Biochemist: Our target is the M protein trans-acting positive regulator (MGA) HTH domain-containing protein from Enterococcus, possibly just one domain of it: MNVKGKRMMLDNLLESKVRNKVLIFMILFNNNVLHLDKMSTYLNISDVYLKYLVTELNQLLQGKARIQFQKNKHLKLIMAKNVNYLEIIHQIYGESIIL

The starting design is an 81-residue minibinder: SERRREAERLLAILRRLVPDLTGNASRALRAAAKEPLRNRIAEYREELERVRASGDADPSDIRVLEETIEELEELVEEIPD

Here is the predicted structure of the unmutated complex.
């Protein structure tokens, strides 16, 4: 695989990661609570990778929003007051364009 | 106006997101993503109607907001069921 092919593969992985984070947030914003297995099925990813993405989202969104791991394998979104939904999505897109 | 700028930001997001959902997502994921987008766009349309009824806003701002909302609606409906 040449240098250009390695760059395309890396770009695809980063876009998938960013996309999944945006979708996790959007779906939870609409539903508030969702079973973790249902989210992982929607995204076609493992529960382990989903938990990793949620952990990264919680670090990114500290002070604005938090996704709680609840009993019975549910995810719950908690938003701070006066936080703009689109500002969070823009932050997710901007943070994942990195290094 | 602030509401116009928010709608334009959502349009930029959807231009990136809609092609990905159309080409790379399952039917179930597409349905799950369309619902929050429709709800958000409906909120913008309700705000547009309030602004029209008040009579306080610049007509050109109202026209741009309406056109932006129409583009948002078209983009979301391009996502296959």
């Amino acid at each position: 695989m040449n240098v250009k092919g390695k760059r395309m593969m890396l770009d695809n992985l980063l876009e998938s990661k960013v996309r999944n984070k945006v979708l996790i947030f959007m779906i939870l914003f609409n539903n508030n609570v969702l079973h973790l297995d249902k989210m992982s099925t929607y995204l076609n990813i493992s529960d382990v990778y989903l938990k990793y993405l949620v952990t990264e989202l919680n670090q990114l969104l500290q002070g604005k929003a938090r996704i709680q791991f609840q009993k019975n394998k549910h995810l719950k979104l908690i938003m701070a007051k006066n936080v703009n939904y689109l500002e969070i999505i823009h932050q997710i897109y901007g943070e994942s364009i990195i290094l | 106006s602030e509401r116009r700028r928010e709608a334009e930001r959502l349009l930029a997001i959807l231009r990136r997101l809609v092609p990905d959902l159309t080409g790379n997502a399952s039917r179930a994921l597409r349905a799950a993503a369309k619902e929050p987008l429709r709800n958000r766009i409906a909120e913008y349309r309700e705000e547009l109607e309030r602004v029209r009824a008040s009579g306080d806003a610049d007509p050109s701002d109202i026209r741009v907001l309406e056109e932006t909302i129409e583009e948002l609606e078209e983009l979301v409906e391009e996502i296959p069921d």

Where do they meet?

Structural biologist: The binder's first two helices lie against a mostly helical site. On the target, it includes R19, L23, M26, I27, N30 and Y42, along with N84, Y85, L86, I89, H90 and Y93. All the structures and binding changes here come from computational predictions, not measurements.

Biochemist: If we introduce P36V, should we expect the binder to improve?

Structural biologist: No, expect a decline. In helix 2, P36 rests against the target's M26 and N30. Valine usually suits a helix better than proline, yet this candidate has no reliable binding pose, so there are no new contacts to explain the result.

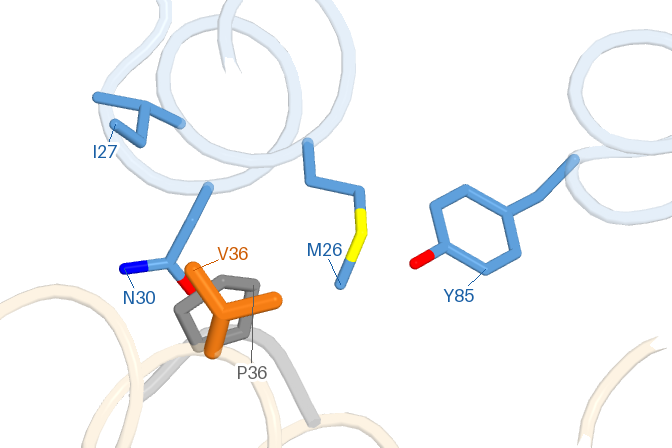
P36V beside target M26, I27, N30 and Y85, with the old side chain gray, the new one orange and target residues blue. These views use one predicted model apiece and draw its polar contacts as dashes; the discussion ignores those that don't recur across predictions.

Biochemist: What's the verdict on E6R, L10N and I13E together?

Structural biologist: Unfavourable, with weaker predicted binding. In helix 1, E6 hydrogen-bonds to target N84, L10 touches L86, and I13 meets I89, H90 and Y93. The candidate can't be placed confidently. Losing two hydrophobic side chains could be responsible, but so could the charge reversal.

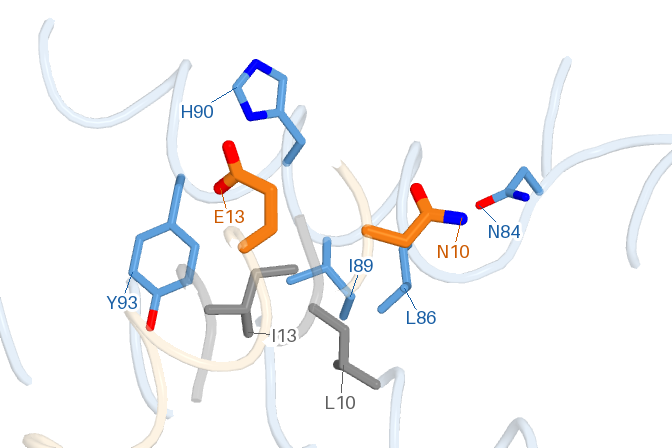
I13E and L10N near target N84, L86, I89, H90 and Y93.

Biochemist: Is the N24P, P36I variant predicted to be the better binder?

Structural biologist: No, predicted worse, with an uncertain pose. N24 only grazes target R19, but proline there might disturb helix 1. Isoleucine also replaces the proline facing target M26 and N30, and we can't separate the two effects.

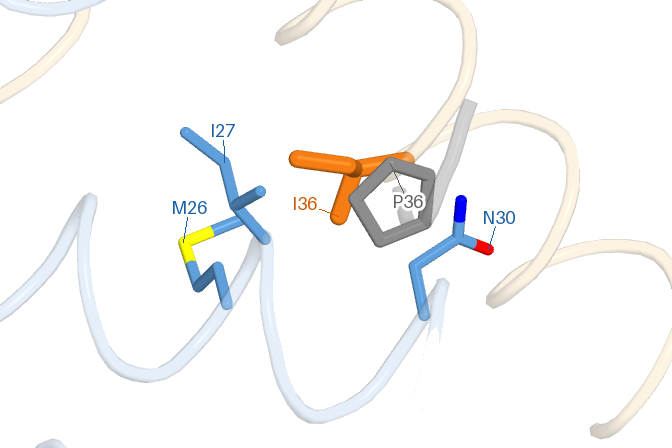
P36I beside target M26, I27 and N30.

Biochemist: Should we expect L21R to help?

Structural biologist: No, expect weaker binding. L21, in helix 1, makes a hydrophobic contact with target L23. No dependable pose emerges with arginine, whose charge is probably unwelcome beside that leucine and near target R19.

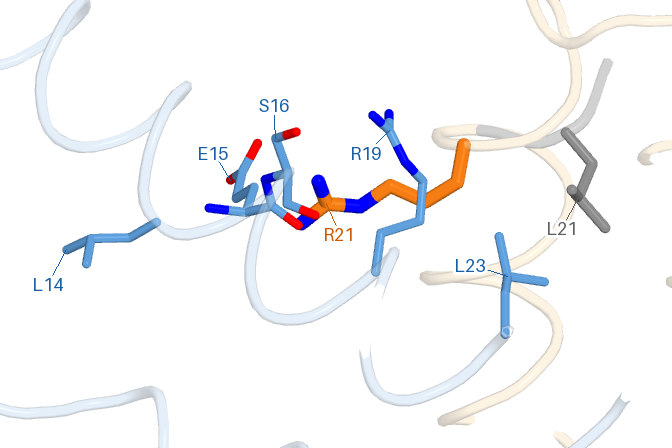
L21R laid onto the earlier design's pose, near target E15, R19 and L23.

Biochemist: What's the verdict on L10F with S26N?

Structural biologist: Favourable: predicted binding improves, and this becomes the parent sequence. F10 keeps leucine's contact with target L86, using a broader hydrophobic surface. The binder's loop residue 26 just brushes target Y42, before and after. Elsewhere, binder D20 gains a hydrogen bond to target Y93, and binder L29 trades Y42 for I27, while the E6 bond to target N84 and the I13 contact with target I89 disappear. Neither mutation can take sole credit.

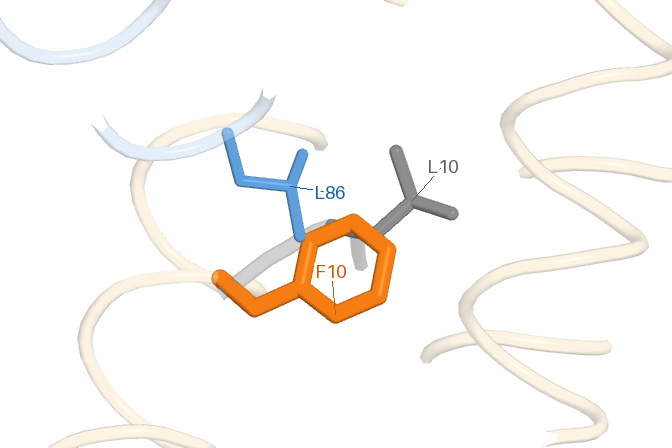
L10F against target L86.

Biochemist: Is a variant with A7L, D20E and P36V predicted to be better?

Structural biologist: Yes, predicted far better, so we carry all three forward. The pose shifts. In helix 1, L7 lightly touches target L86, where alanine had no steady contact. The longer E20 gives up aspartate's bond to target Y93 and forms a salt bridge with R19, though it also approaches the like-charged E15. P36 had been meeting target F29, N30 and Y85; V36 sits against M26, I27 and N30. Binder F10 also reaches target Y85, and L17 reaches R19.

P36V alone weakened the starting design's predicted binding, so its effect may depend on the other mutations and the pose.

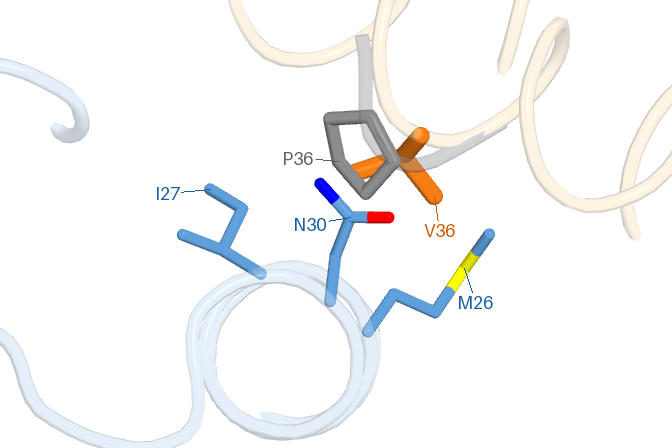
P36V beside target M26, I27 and N30, with the old binder laid onto the new pose.

Biochemist: If we introduce L21F, should we expect an improvement?

Structural biologist: No, expect a large decline. L21 has no steady target contact in this parent sequence. Phenylalanine reaches target L23, but binder L17 loses that same partner, and binder N26 loses a hydrogen bond to the target's Y42 backbone. The ring seems to displace useful contacts, even though I13 regains target I89.

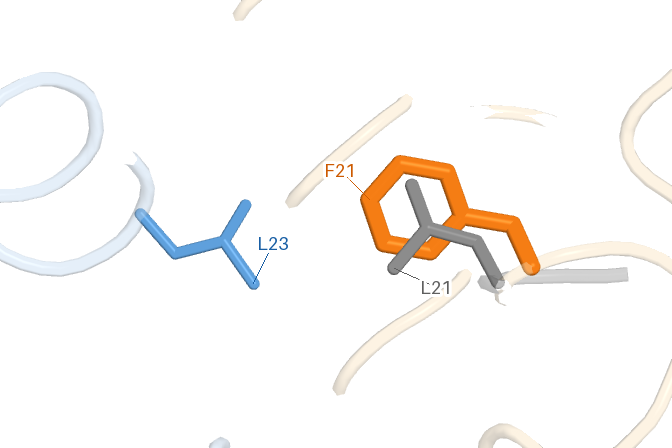
L21F beside target L23.

Biochemist: What's the verdict on R9M plus V36I?

Structural biologist: Strongly unfavourable for predicted binding. Methionine, like arginine, lies against target H90, and isoleucine keeps valine's partners, M26, I27 and N30. Binder E6 loses a backbone hydrogen bond with target H90, but the contacts don't really explain so large a drop.

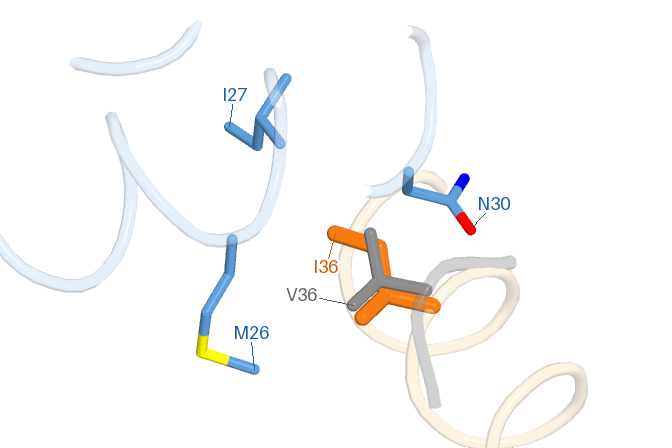
V36I against target M26, I27 and N30.

Biochemist: Is the I13W variant predicted to be the better binder?

Structural biologist: No, predicted much worse. I13 rests on target Y93, and with tryptophan the binder finds no convincing pose. The large ring system may not fit where a compact, branched side chain does.

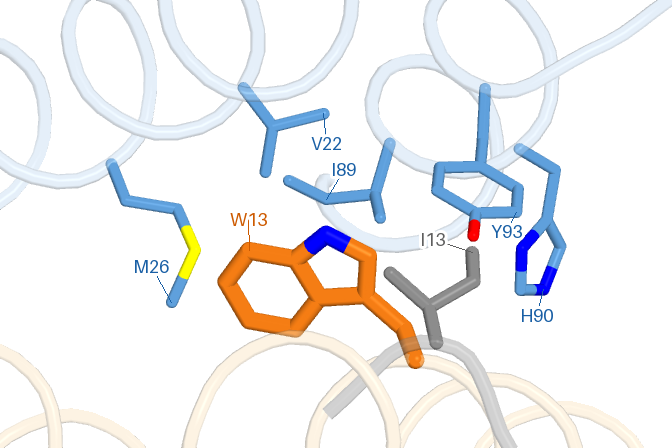
I13W laid onto the earlier design's pose, among target V22, M26, I89, H90 and Y93.

Biochemist: Should we expect R9E and R16N to improve binding?

Structural biologist: No, expect a steep decline, with no trustworthy pose. R9 lies against target H90. R16, further along helix 1, forms a salt bridge with target E15 and both touches and hydrogen-bonds to Y93. Asparagine lacks that reach and charge, though the reversal at position 9 could matter too.

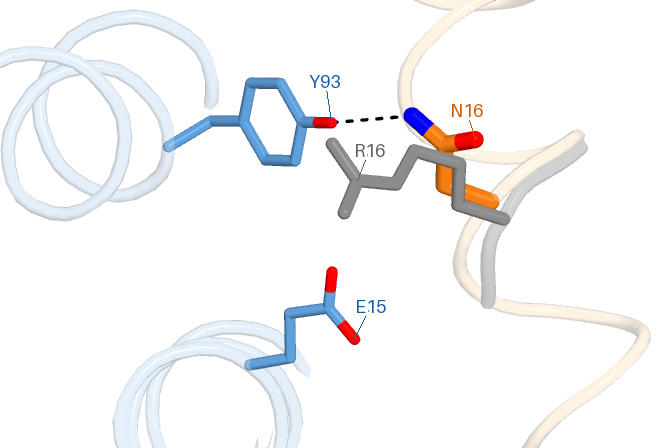
R16N near target E15 and Y93.

Biochemist: What's the verdict on R40L?

Structural biologist: Unfavourable, with much weaker predicted binding. R40, in helix 2, lies against target Y85, and the leucine candidate has no well-defined pose. An aromatic ring can interact with both arginine's long chain and its charged tip, which leucine presumably can't replace.

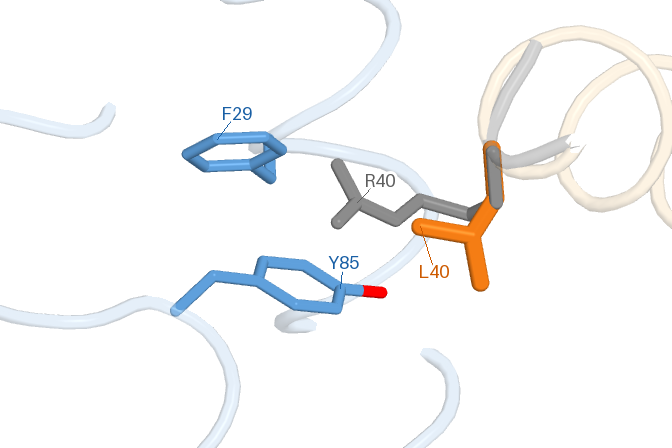
R40L laid onto the earlier design's pose, near target F29 and Y85.

Biochemist: Is I13P predicted to bind better?

Structural biologist: No, predicted far worse, and its placement is unresolved. Proline lacks a backbone amide hydrogen, so it probably distorts helix 1 as well as removing isoleucine's contact with target Y93. Together with tryptophan, that suggests position 13 is particular about shape.

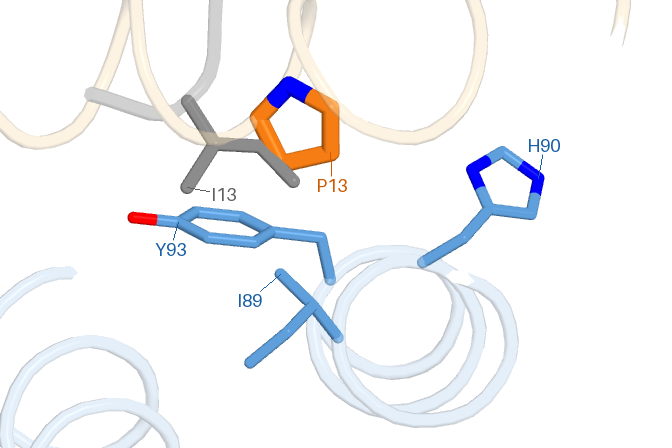
I13P near target I89, H90 and Y93.

Biochemist: If we introduce A32M, should we expect the binder to improve?

Structural biologist: Yes, a large improvement is expected, and this is the new parent sequence. A32, in helix 2, touches only Y42 on the target. Methionine keeps that contact and extends to I27 and N31, so its flexible, hydrophobic chain seems to fill space alanine leaves empty. Binder E20 also no longer sits close to target E15. As this is a single mutation, the predicted gain belongs to it.

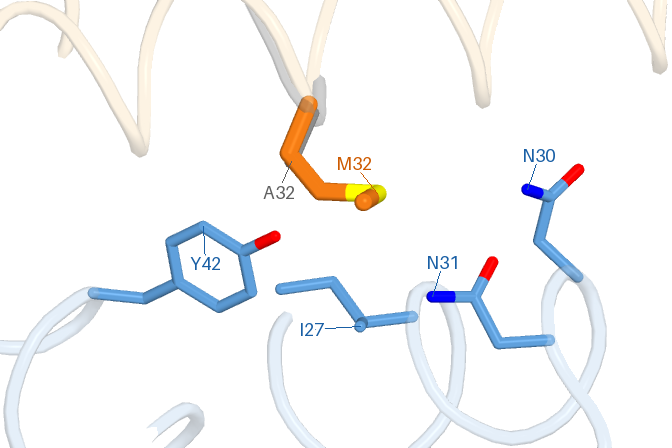
A32M among target I27, N30, N31 and Y42.

Biochemist: What's the verdict on R16Q, L29N and M32E?

Structural biologist: Very unfavourable: predicted binding falls and the pose becomes unreliable. R16 has been touching and hydrogen-bonding to target Y93, while binder L29 and M32 both lie against target Y42. Making that hydrophobic pair polar plausibly costs a lot, though the lost arginine may contribute.

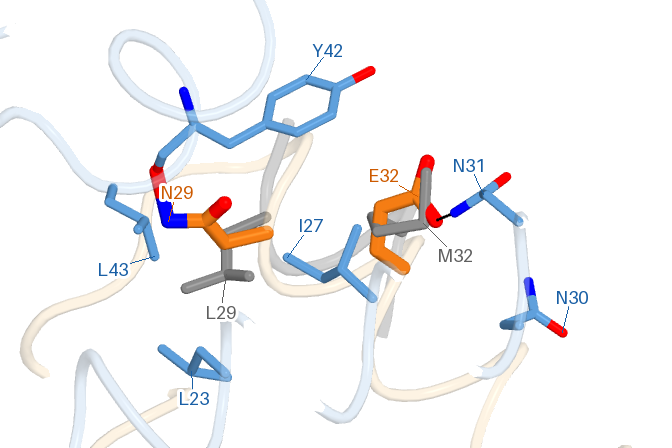
M32E and L29N near target L23, I27, Y42 and L43.

Biochemist: Is the E20A variant predicted to be the better binder?

Structural biologist: No, predicted comparable, so the parent sequence keeps E20. Alanine still touches target R19 but can't form the salt bridge. Binder I13 picks up target I89 and H90, and E6 adds contact with H90, while F10 loses target M26. Either the salt bridge contributes little or these adjustments compensate.

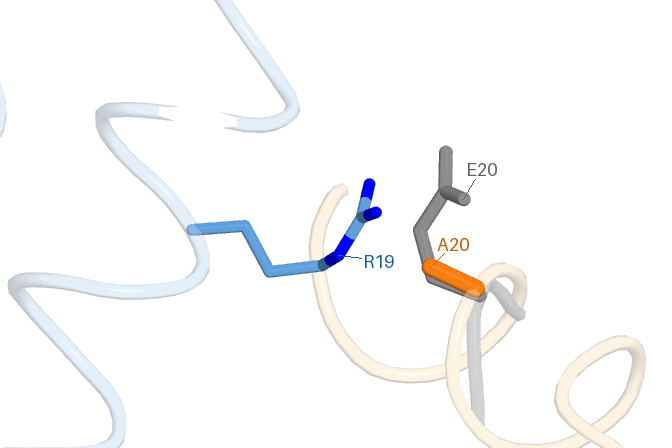
E20A beside target R19.

Biochemist: Should we expect E35Q to help?

Structural biologist: No, expect a decline. E35, in helix 2, hydrogen-bonds to target N30, whereas glutamine only skims it. The two are similar in size, so the charged carboxylate is probably the better acceptor for that asparagine's amide.

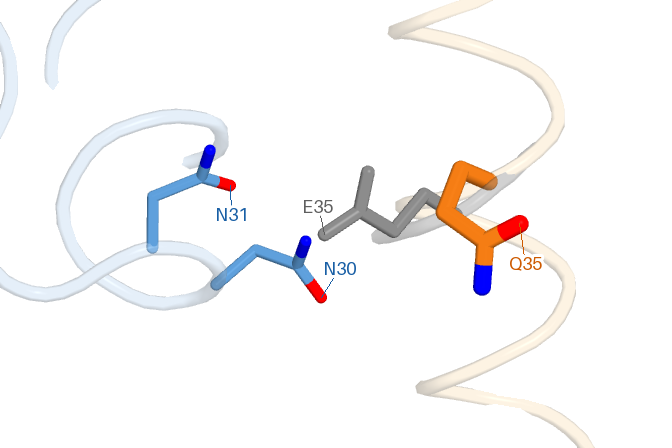
E35Q near target N30 and N31.

Biochemist: What's the verdict on E6R with L17K?

Structural biologist: Unfavourable, with far weaker predicted binding and no settled pose. E6 hydrogen-bonds to target N84, touches L86 and makes a backbone hydrogen bond with H90. L17, also in helix 1, lies against target R19 and L23. Lysine would bring a positive charge next to that arginine, but either mutation could be at fault.

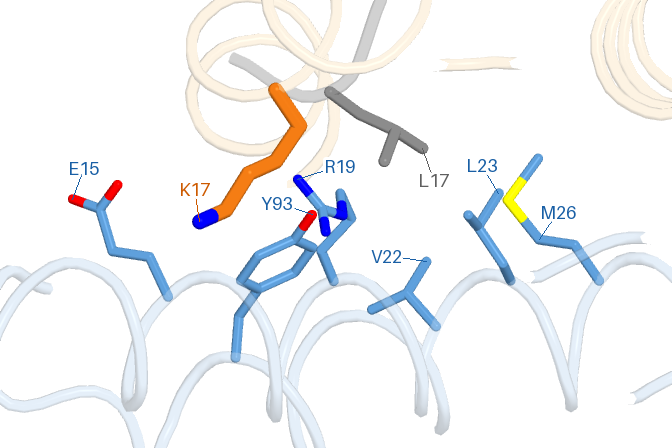
L17K among target E15, R19, V22, L23, M26 and Y93.

Biochemist: Is the L17S, N39G variant predicted to be better?

Structural biologist: No, predicted much worse, and where it would sit is unclear. Serine is too small and polar to reproduce leucine's contacts with target R19 and L23. Glycine removes the side chain at N39, which hydrogen-bonds to target N30, and may loosen helix 2. Both are plausible causes.

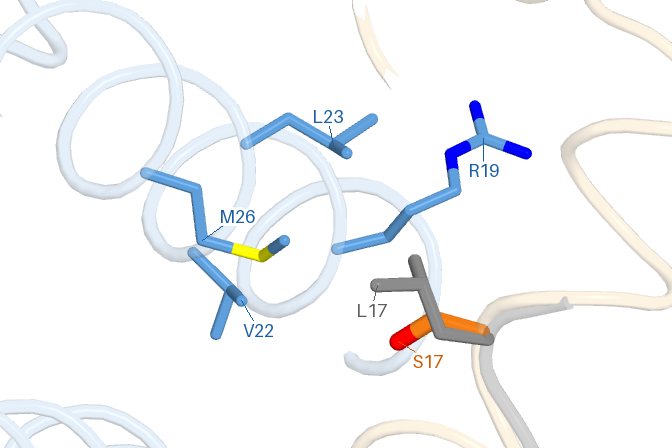
L17S near target R19, V22, L23 and M26.

Biochemist: If we introduce E6R, L29N and V36I, should we expect an improvement?

Structural biologist: No, expect a large decline, again without a credible pose. The mutations affect E6's bond to target N84, L29's hydrophobic contact with Y42, and V36's fit against M26, I27 and N30. Each also appears in other candidates with weaker predicted binding, but never alone, so the blame stays unassigned.

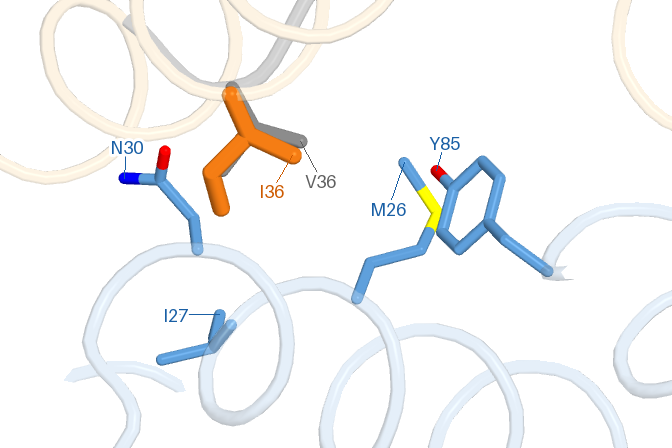
V36I near target M26, I27, N30 and Y85.

Biochemist: Which design comes out best overall?

Structural biologist: The one carrying A7L, L10F, D20E, S26N, A32M and P36V. It has a confidently modelled interface and is predicted to bind far better than the start: SERRRELERFLAILRRLVPELTGNANRALRAMAKEVLRNRIAEYREELERVRASGDADPSDIRVLEETIEELEELVEEIPD

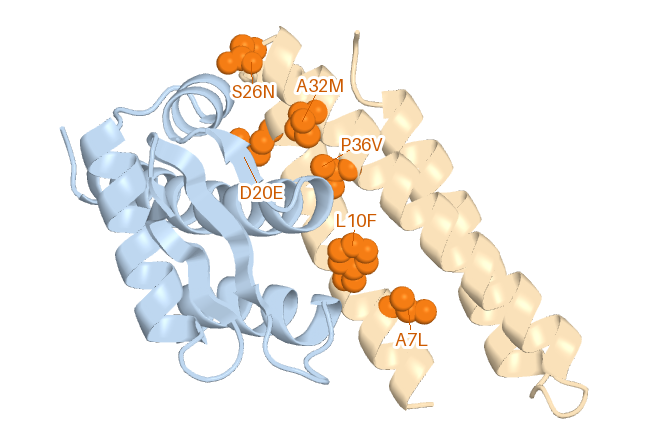
The whole final complex, with the target pale blue, the binder pale orange and side chains that differ from the start as orange spheres.

Biochemist: So what does this target want from a binder?

Structural biologist: The predictions favour well-fitted hydrophobic side chains on both helices. On helix 1, F10 covers target M26, Y85, L86 and I89, I13 meets Y93, and L17 meets R19 and L23. On helix 2, A28 and L29 rest on target Y42, and V36 on M26, I27 and N30. The clearest single gain is methionine at 32, reaching target I27, N31 and Y42.

Around these, the predictions favour keeping glutamate at 35 for target N30 and arginine at 40 for target Y85. Binder E6, R16, N26 and N39 add hydrogen bonds, and R9 touches target H90, though none is changed alone. Position 20 tolerates alanine in place of glutamate.

They argue against tryptophan or proline at 13, and arginine or phenylalanine at 21. Polar replacements at 10, 13, 17, 29 and 32 also look risky, although that evidence comes only from combined mutations.